# Reading a minibinder interface on TsaE, residue by residue

The target is the tRNA threonylcarbamoyladenosine biosynthesis protein TsaE from a Flavobacteriaceae bacterium: MKSTLILTKEYSLEEIEDLCSLLLPLLLGKKVLFYAPMGAGKTTLIKQLLRNLNIDGNVQSPTFSILNEYYSNEIQDFIYHFDLYRIEKEEELTQIGFEDYLDGNRTVLIEWADRLEVFKPHDALCVEIEINGLNSRVLRLMKLN

The starting design is a 78-residue minibinder: GPPLNKYGLTEAEWEAKQARLSQAFFENAVATIESEIPKSEFKKFYAILADTLMLGVDGKMTAEEAFAEFLKRVEEAR

Co-folded model of the target and the binder:
């Protein structure tokens, strides 16, 4: 078995702020893999999650543009955000120590996670977003086994 | 036929049951918070929901035990 469904939540794009208030405590301290088609609002959701975390700084790696490191005053710890859109081969992740970021207890948000195969963490949560209408979405939260 | 667990369920049946229980927990807990807690406090109680839901998801207790724990923590935090 690859994953266990935790919950499904239908939401409108206008409800993203309320959704993130509900969702955020489930994601804290987890490795979170996001799967969504283009235009589903994945980036908007992640931006709202980061807004809820009261970010007090952004340290983007000058060498590795796919990684953003944020300090959250809300949880008094760092949050890592990877956007793998531009990754062509997983081996590129070795140079930034991707596995080291997954080896801790910090929150790691990963966009375009379908680019992962070898480096896919075994103990992650998956957030899938499905478009089911112009302003309607379905979010599924799953636990990898 | 496919192997049965100690409750007489196949792996697929067991997983479907766990998903239904997790969803029911989630829906009932959200409804409890939104009907009984002032909106200004939702953040605190959503944290209680998340902690107790994951106790069930992580297998540390049954879904029923996790929901009872949710209700207990809500009562203590009111």
């Amino acid at each position: 078995m690859k994953s266990t469904l935790i919950l499904t939540k239908e939401y409108s794009l206008e409800e993203i702020e309320d959704l993130c208030s509900l969702l955020l405590p489930l994601l804290l301290g987890k490795k979170v893999l996001f799967y969504a088609p283009m235009g589903a609002g994945k980036t908007t959701l992640i931006k709202q999650l980061l807004r809820n975390l009261n970010i007090d700084g952004n340290v983007q790696s000058p060498t590795f543009s796919i990684l953003n490191e944020y300090y959250s005053n809300e949880i008094q710890d760092f949050i890592y955000h990877f956007d793998l859109y531009r990754i062509e081969k997983e081996e590129e992740l070795t140079q930034i120590g991707f596995e080291d970021y997954l080896d801790g207890n910090r929150t790691v948000l990963i966009e375009w996670a379908d680019r992962l195969e070898v480096f896919k963490p075994h103990d992650a949560l998956c957030v899938e977003i499905e478009i089911n209408g112009l302003n309607s979405r379905v979010l599924r939260l799953m636990k990898l086994n | 036929g496919p192997p049965l667990n100690k409750y007489g369920l196949t792996e697929a049946e067991w997983e479907a049951k766990q998903a239904r229980l997790s969803q029911a927990f989630f829906e009932n807990a959200v409804a409890t918070i939104e009907s009984e807690i002032p909106k200004s406090e939702f953040k605190k109680f959503y944290a209680i929901l998340a902690d107790t839901l994951m106790l069930g998801v992580d297998g540390k207790m049954t879904a029923e035990e996790a929901f009872a724990e949710f209700l207990k923590r809500v009562e203590e935090a009111r």

The site spans strands and helices. On the target, L5, I6, L7, T8 and K9 run along a strand, while S21, L22, P25 and L26 form a largely nonpolar helical patch. Charged residues, including K2, K30, E74 and K143, lie around them. The binder meets this surface with two helices: helix 1 follows the strand and reaches L22, and helix 2 covers the helical patch and I6.

All structures and binding effects here are computed rather than measured, so they may be mistaken. Each mutant makes one replacement in the working design, meaning the best design so far, and is compared with it.

## 1. F26→N

Replacing the binder's F26 with asparagine is predicted to make binding much weaker. In the starting design, this helix 1 phenylalanine rests against the target's L7 and L22, bridging the strand and the helical patch. The mutant cannot be placed on the target with confidence, so its new contacts are unknown. A small polar amide is probably a poor substitute for a broad ring between leucines. F26 stays.

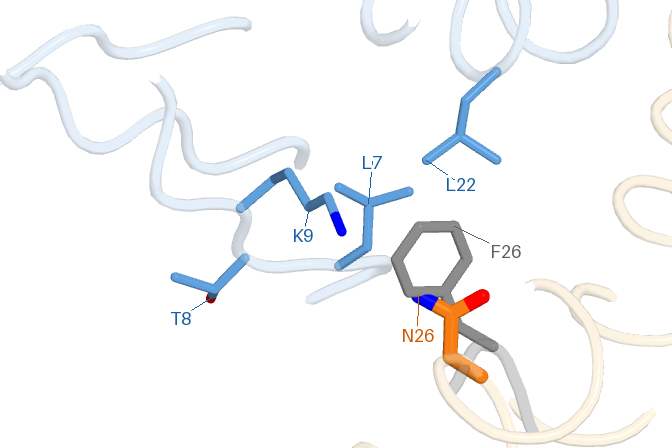
F26→N beside target L7, T8, K9 and L22, with the old side chain in gray, the new one in orange and target residues in blue. These views use one predicted model apiece and draw its polar contacts as dashes; only those that persist from model to model count as bonds in the text.

## 2. A50→F

With A50→F in helix 2, the binder is predicted to bind far worse. The alanine's methyl group sits against the target's P25 and L26, and with phenylalanine there is no reliable model of the complex. Both side chains are nonpolar, so size is the likely problem: where a methyl already touches the target, a ring may hold the helices apart. The working design keeps its alanine.

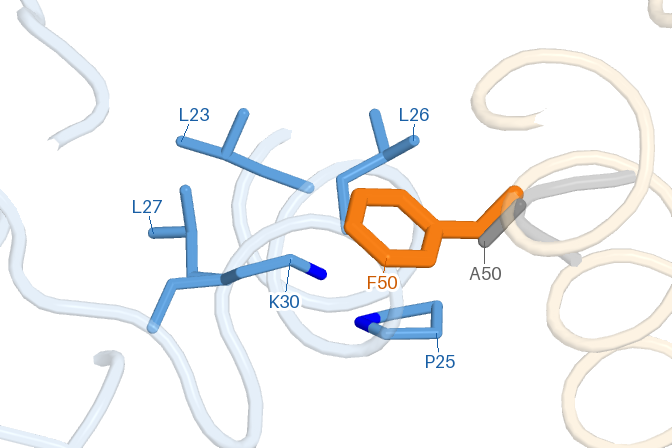
A50→F laid onto the earlier design's pose, with target L23, P25, L26, L27 and K30.

## 3. M54→L

M54→L, a turn further along helix 2, is predicted to be very harmful. Methionine touches both I6 and L26 of the target, whereas leucine reaches only L26. The binder's S22 also stops nestling against I6. Leucine is similarly greasy, but it is shorter and branched, and apparently cannot span the distance between strand and helix. It is not adopted.

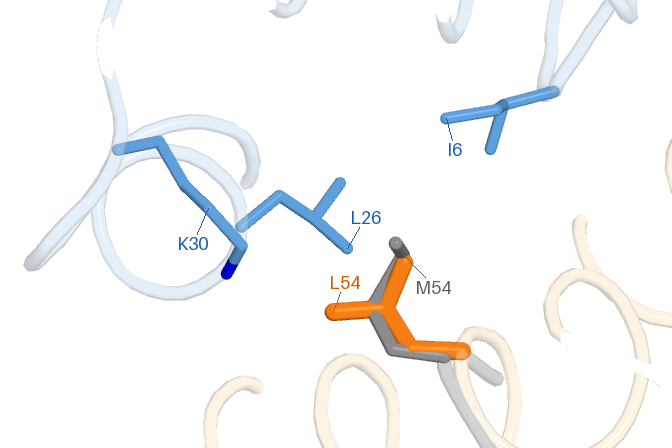
M54→L with target I6, L26 and K30.

## 4. Q23→N

The Q23→N mutant is predicted to bind more weakly. From helix 1, glutamine hydrogen-bonds to the backbone of the target's T8 and also lies against that residue. Asparagine, one methylene shorter, preserves the hydrogen bond but gives up the packing, and the binder's S22 loses its packing against I6. This suggests that glutamine's length matters as well as its amide. Q23 remains.

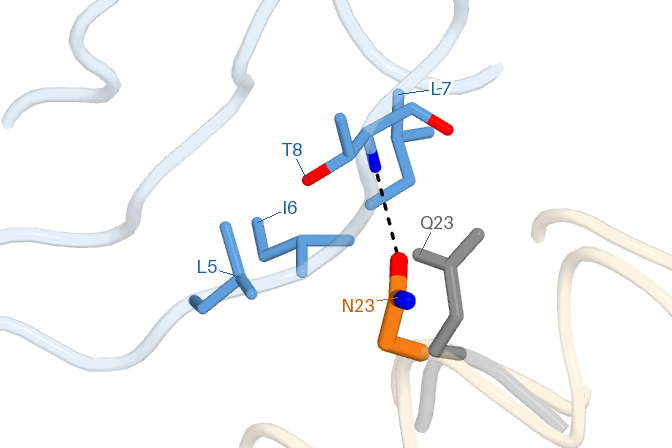
Q23→N with target L5, I6, L7 and T8.

## 5. N28→Q

Changing N28 to glutamine in helix 1 is predicted to make the binder bind more tightly. Neither residue makes lasting contact with the target. Elsewhere, the binder's A19 loses touch with target L5, and its S22 loses both its hydrogen bond and its packing with target I6, so the contacts do not explain the gain. Glutamine generally suits a helix better than asparagine, which is one possible reason. Q28 joins the working design.

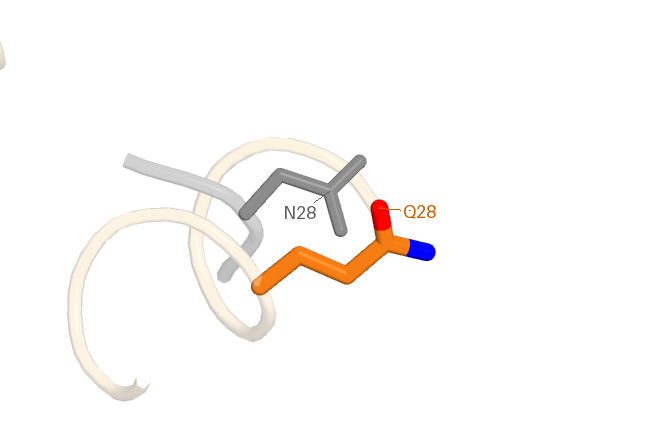
N28→Q, with no target residue close enough to be drawn.

## 6. S35→K

For S35→K, predicted binding is essentially unchanged. This helix 1 serine has no persistent partner on the target, and the longer, positively charged lysine finds none either. The position seems able to take a quite different side chain, but the replacement brings no advantage and is left out.

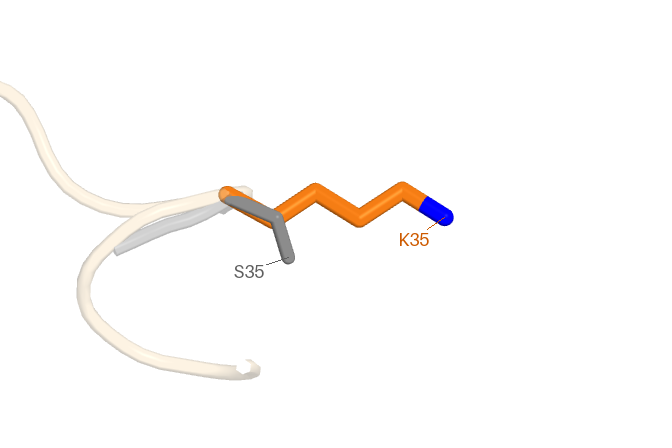
S35→K, with no target residue near enough to appear.

## 7. M54→L

Made this time in the design carrying Q28, M54→L is predicted to bind worse. As before, leucine holds on to the target's L26 and lets go of I6. Seeing the same loss in both backgrounds strengthens the inference that leucine has too little reach for this spot. The working design retains methionine.

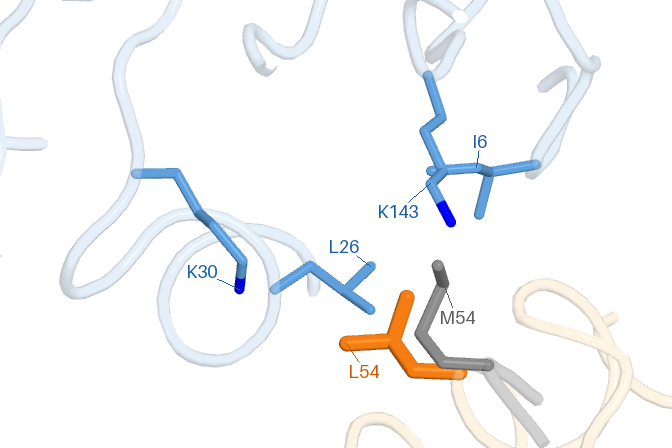
M54→L in the Q28 background, with target I6, L26, K30 and K143.

## 8. M54→Y

Tyrosine in place of M54 is predicted to be harmless, with binding about level. Like leucine, it loses the target's I6 and keeps L26, but it also leans against K30 and hydrogen-bonds to the backbone of L26. Elsewhere, the binder's E11 forms a salt bridge with target K2, and its S22 recovers the hydrogen bond to the I6 backbone. These additions plausibly offset the lost contact. With no net gain, M54 stays.

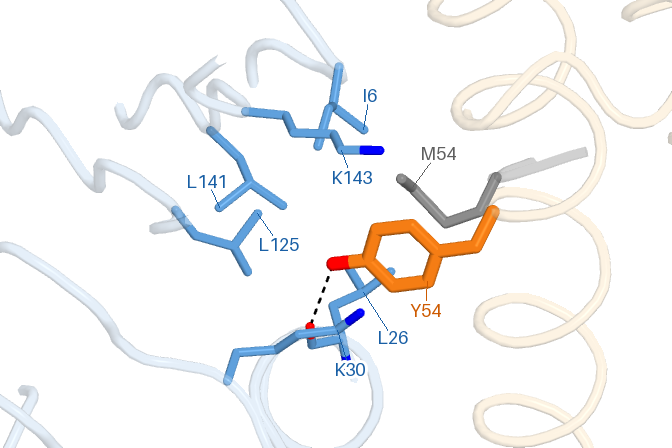
M54→Y with target I6, L26, K30, L125, L141 and K143.

## 9. V30→A

The replacement V30→A is predicted to weaken binding greatly. The binder's valine sits one turn from F26 on helix 1 and presses against the same target leucine, L22. With alanine, the binding pose becomes uncertain. Trimming away valine's methyl groups probably leaves L22 poorly covered, so a nonpolar side chain of any size will not do. V30 is kept.

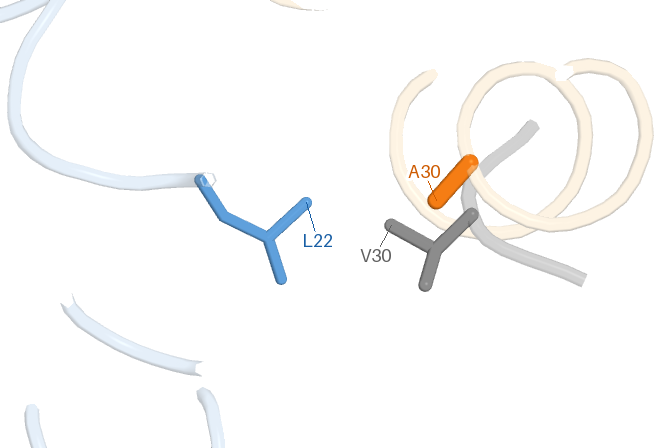
V30→A with target L22.

## 10. G1→P

G1→P is predicted to make no real difference to binding. The binder's first residue lies in a loop and does not hold on to the target as either glycine or proline. Stiffening a terminus that takes no part in the interface would be expected to matter little. The glycine stays.

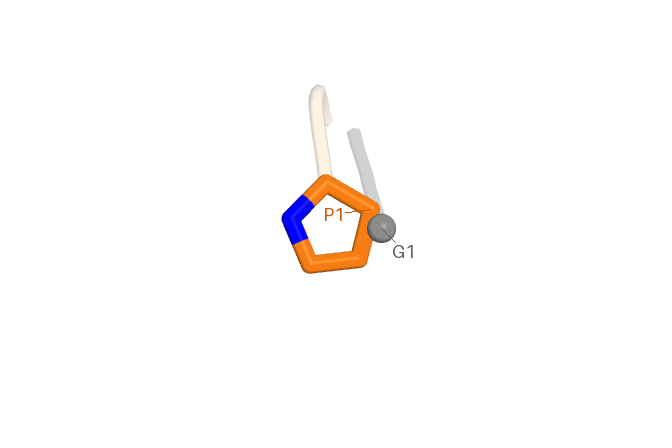
G1→P, with no target residue within drawing range.

## 11. V30→D

Given aspartate at position 30, the binder is predicted to bind much more weakly. Valine's contact with the target's L22 again gives way to a complex that cannot be modelled dependably. Aspartate is close to valine in size, but its charge is costly to bury against a leucine. Together with the alanine mutant, this points to a need for both bulk and nonpolar character. Valine remains.

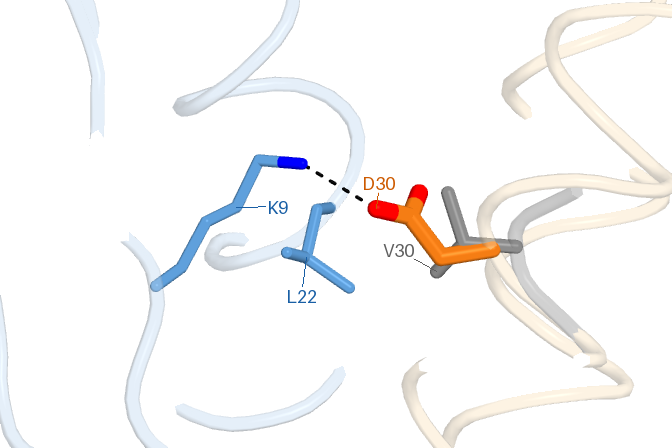
V30→D with target K9 and L22.

## 12. L53→Q

L53→Q in helix 2 is predicted to be strongly harmful. In the working design, the leucine only grazes the target's I6 and L7. Glutamine makes a hydrogen bond to the I6 backbone, while the binder's F26 loses a contact with target K9. The size of the drop is hard to read from these contacts alone. Leucine may help seal the nonpolar interface or support the binder's own core, roles that a polar amide would fill poorly. L53 is retained.

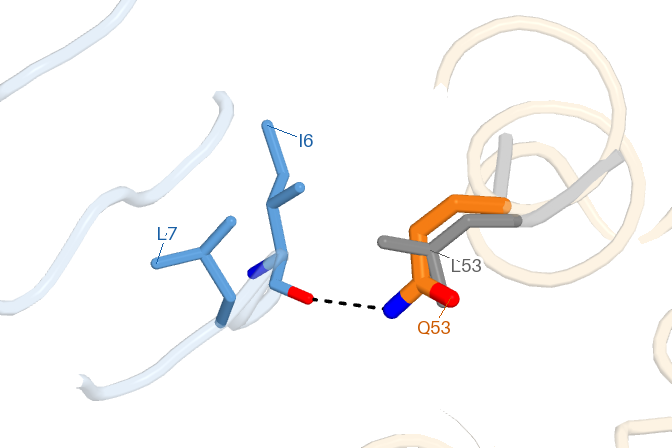
L53→Q with target I6 and L7.

## 13. M54→W

With M54→W, the binder is predicted to bind better. Tryptophan preserves methionine's contacts with the target's I6 and L26, extends to K30 and L125, and hydrogen-bonds to the L26 backbone. On helix 1, the binder's E11 and E15 both gain salt bridges to target K2, and A19 meets target L5 again.

The replacements at position 54 suggest a consistent explanation. Leucine loses I6 with nothing in return, tyrosine trades I6 for other contacts, and tryptophan's larger ring system reaches new partners while still covering I6. The distant gains may also contribute. W54 enters the working design alongside Q28.

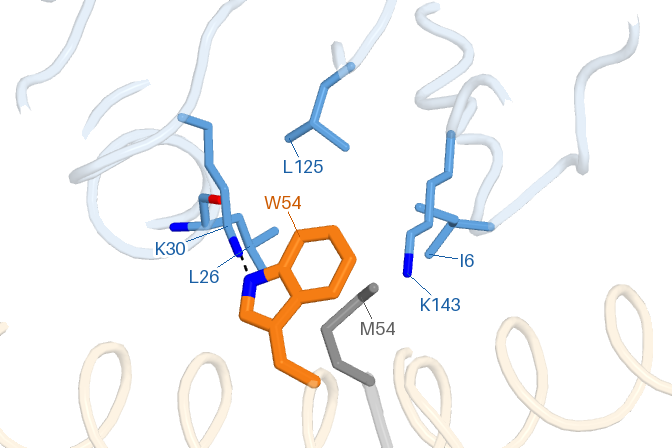
M54→W with target I6, L26, K30, L125 and K143.

## 14. A16→E

The A16→E mutant is predicted to bind about as well as the working design. Position 16 is next to the binder's E15 on helix 1, but neither alanine nor glutamate engages the target consistently from there. An added negative charge seems to offer little without a partner. The replacement is not carried forward.

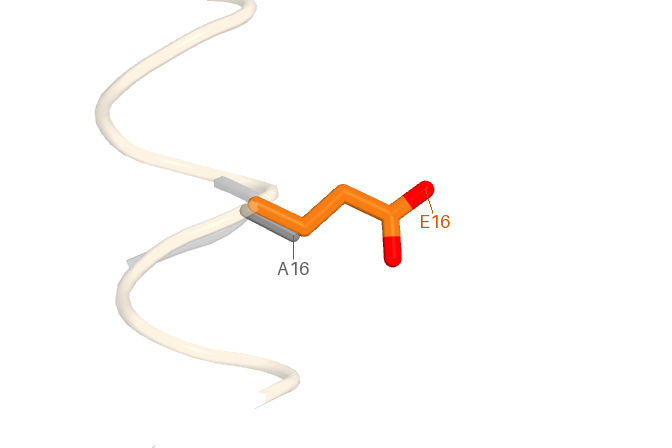
A16→E, with no target residue close enough to show.

## 15. E11→K

Reversing the charge with E11→K is predicted to be harmful. The binder's glutamate lies against the target's K2 and forms a salt bridge with it. Lysine makes no stable target contact, and the salt bridge from the binder's E15 to K2 disappears too. Putting a positive charge in this acidic patch likely makes it less welcoming to the target's lysine. E11 stays.

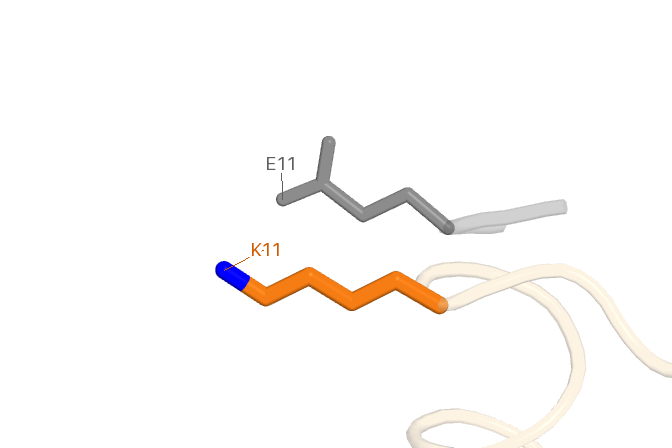
E11→K with the old binder laid onto the new pose and no target residue close enough to be drawn.

## 16. Y46→E

Weaker binding is predicted for Y46→E in helix 2. The tyrosine lies across the target's S21 and L22. Glutamate still touches both and adds a hydrogen bond to S21, yet that does not compensate. The aromatic ring probably covers L22 better than a slim, charged side chain that prefers water. Y46 is kept.

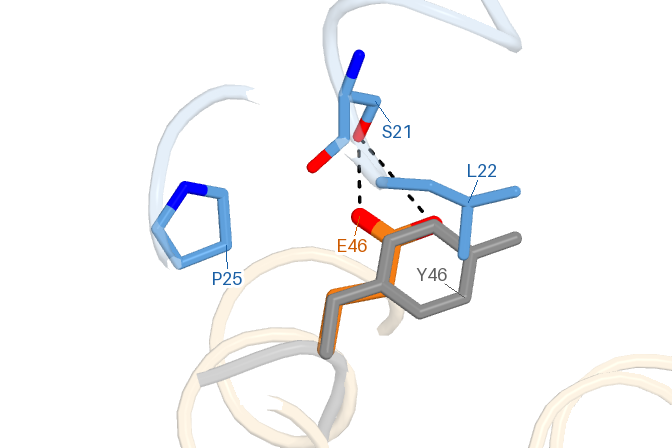
Y46→E with target S21, L22 and P25.

## The final design and what the target wants

The best design overall carries N28→Q and M54→W. It is predicted to bind much more tightly than the start, and its interface is modelled with confidence.

Its sequence is: GPPLNKYGLTEAEWEAKQARLSQAFFEQAVATIESEIPKSEFKKFYAILADTLWLGVDGKMTAEEAFAEFLKRVEEAR

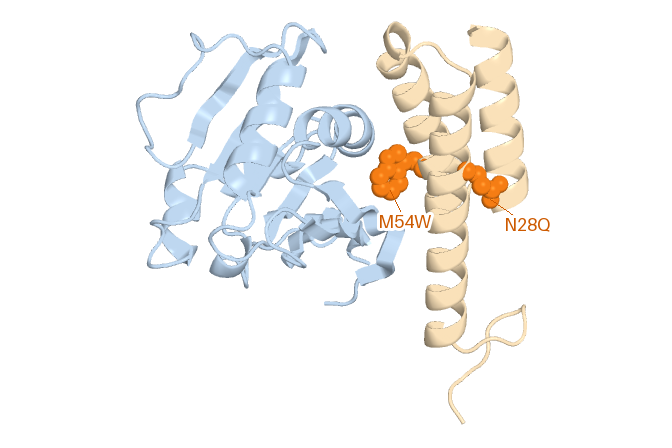
The final complex, with the target in pale blue, the binder in pale orange and the side chains that differ from the start as orange spheres.

The predictions favor a nonpolar center with side chains sized to fit. Around the target's L22, the binder does best with aromatic rings at 26 and 46 and valine at 30. Position 50 appears to need a small residue against target P25 and L26, and position 53 prefers leucine to glutamine. Position 54 rewards bulk, with tryptophan covering target I6, L26, K30 and L125.

Around that center, the models favor glutamine at binder position 23 for the target's T8, and acidic residues at 11 and 15 facing target K2. Away from the interface, glutamine is preferred at 28, while the replacements at 1, 16 and 35 matter little. The final model also has the binder's S22 hydrogen-bonded to the target's I6 backbone, K43 paired with target E74, and D58 paired with target K143, though none of these positions was varied.

The predictions argue against crowding position 50, shortening the side chains at 23, 30 or 54, and placing a positive charge opposite the target's K2. They also disfavor polar or charged residues in the nonpolar center, even when these add a hydrogen bond.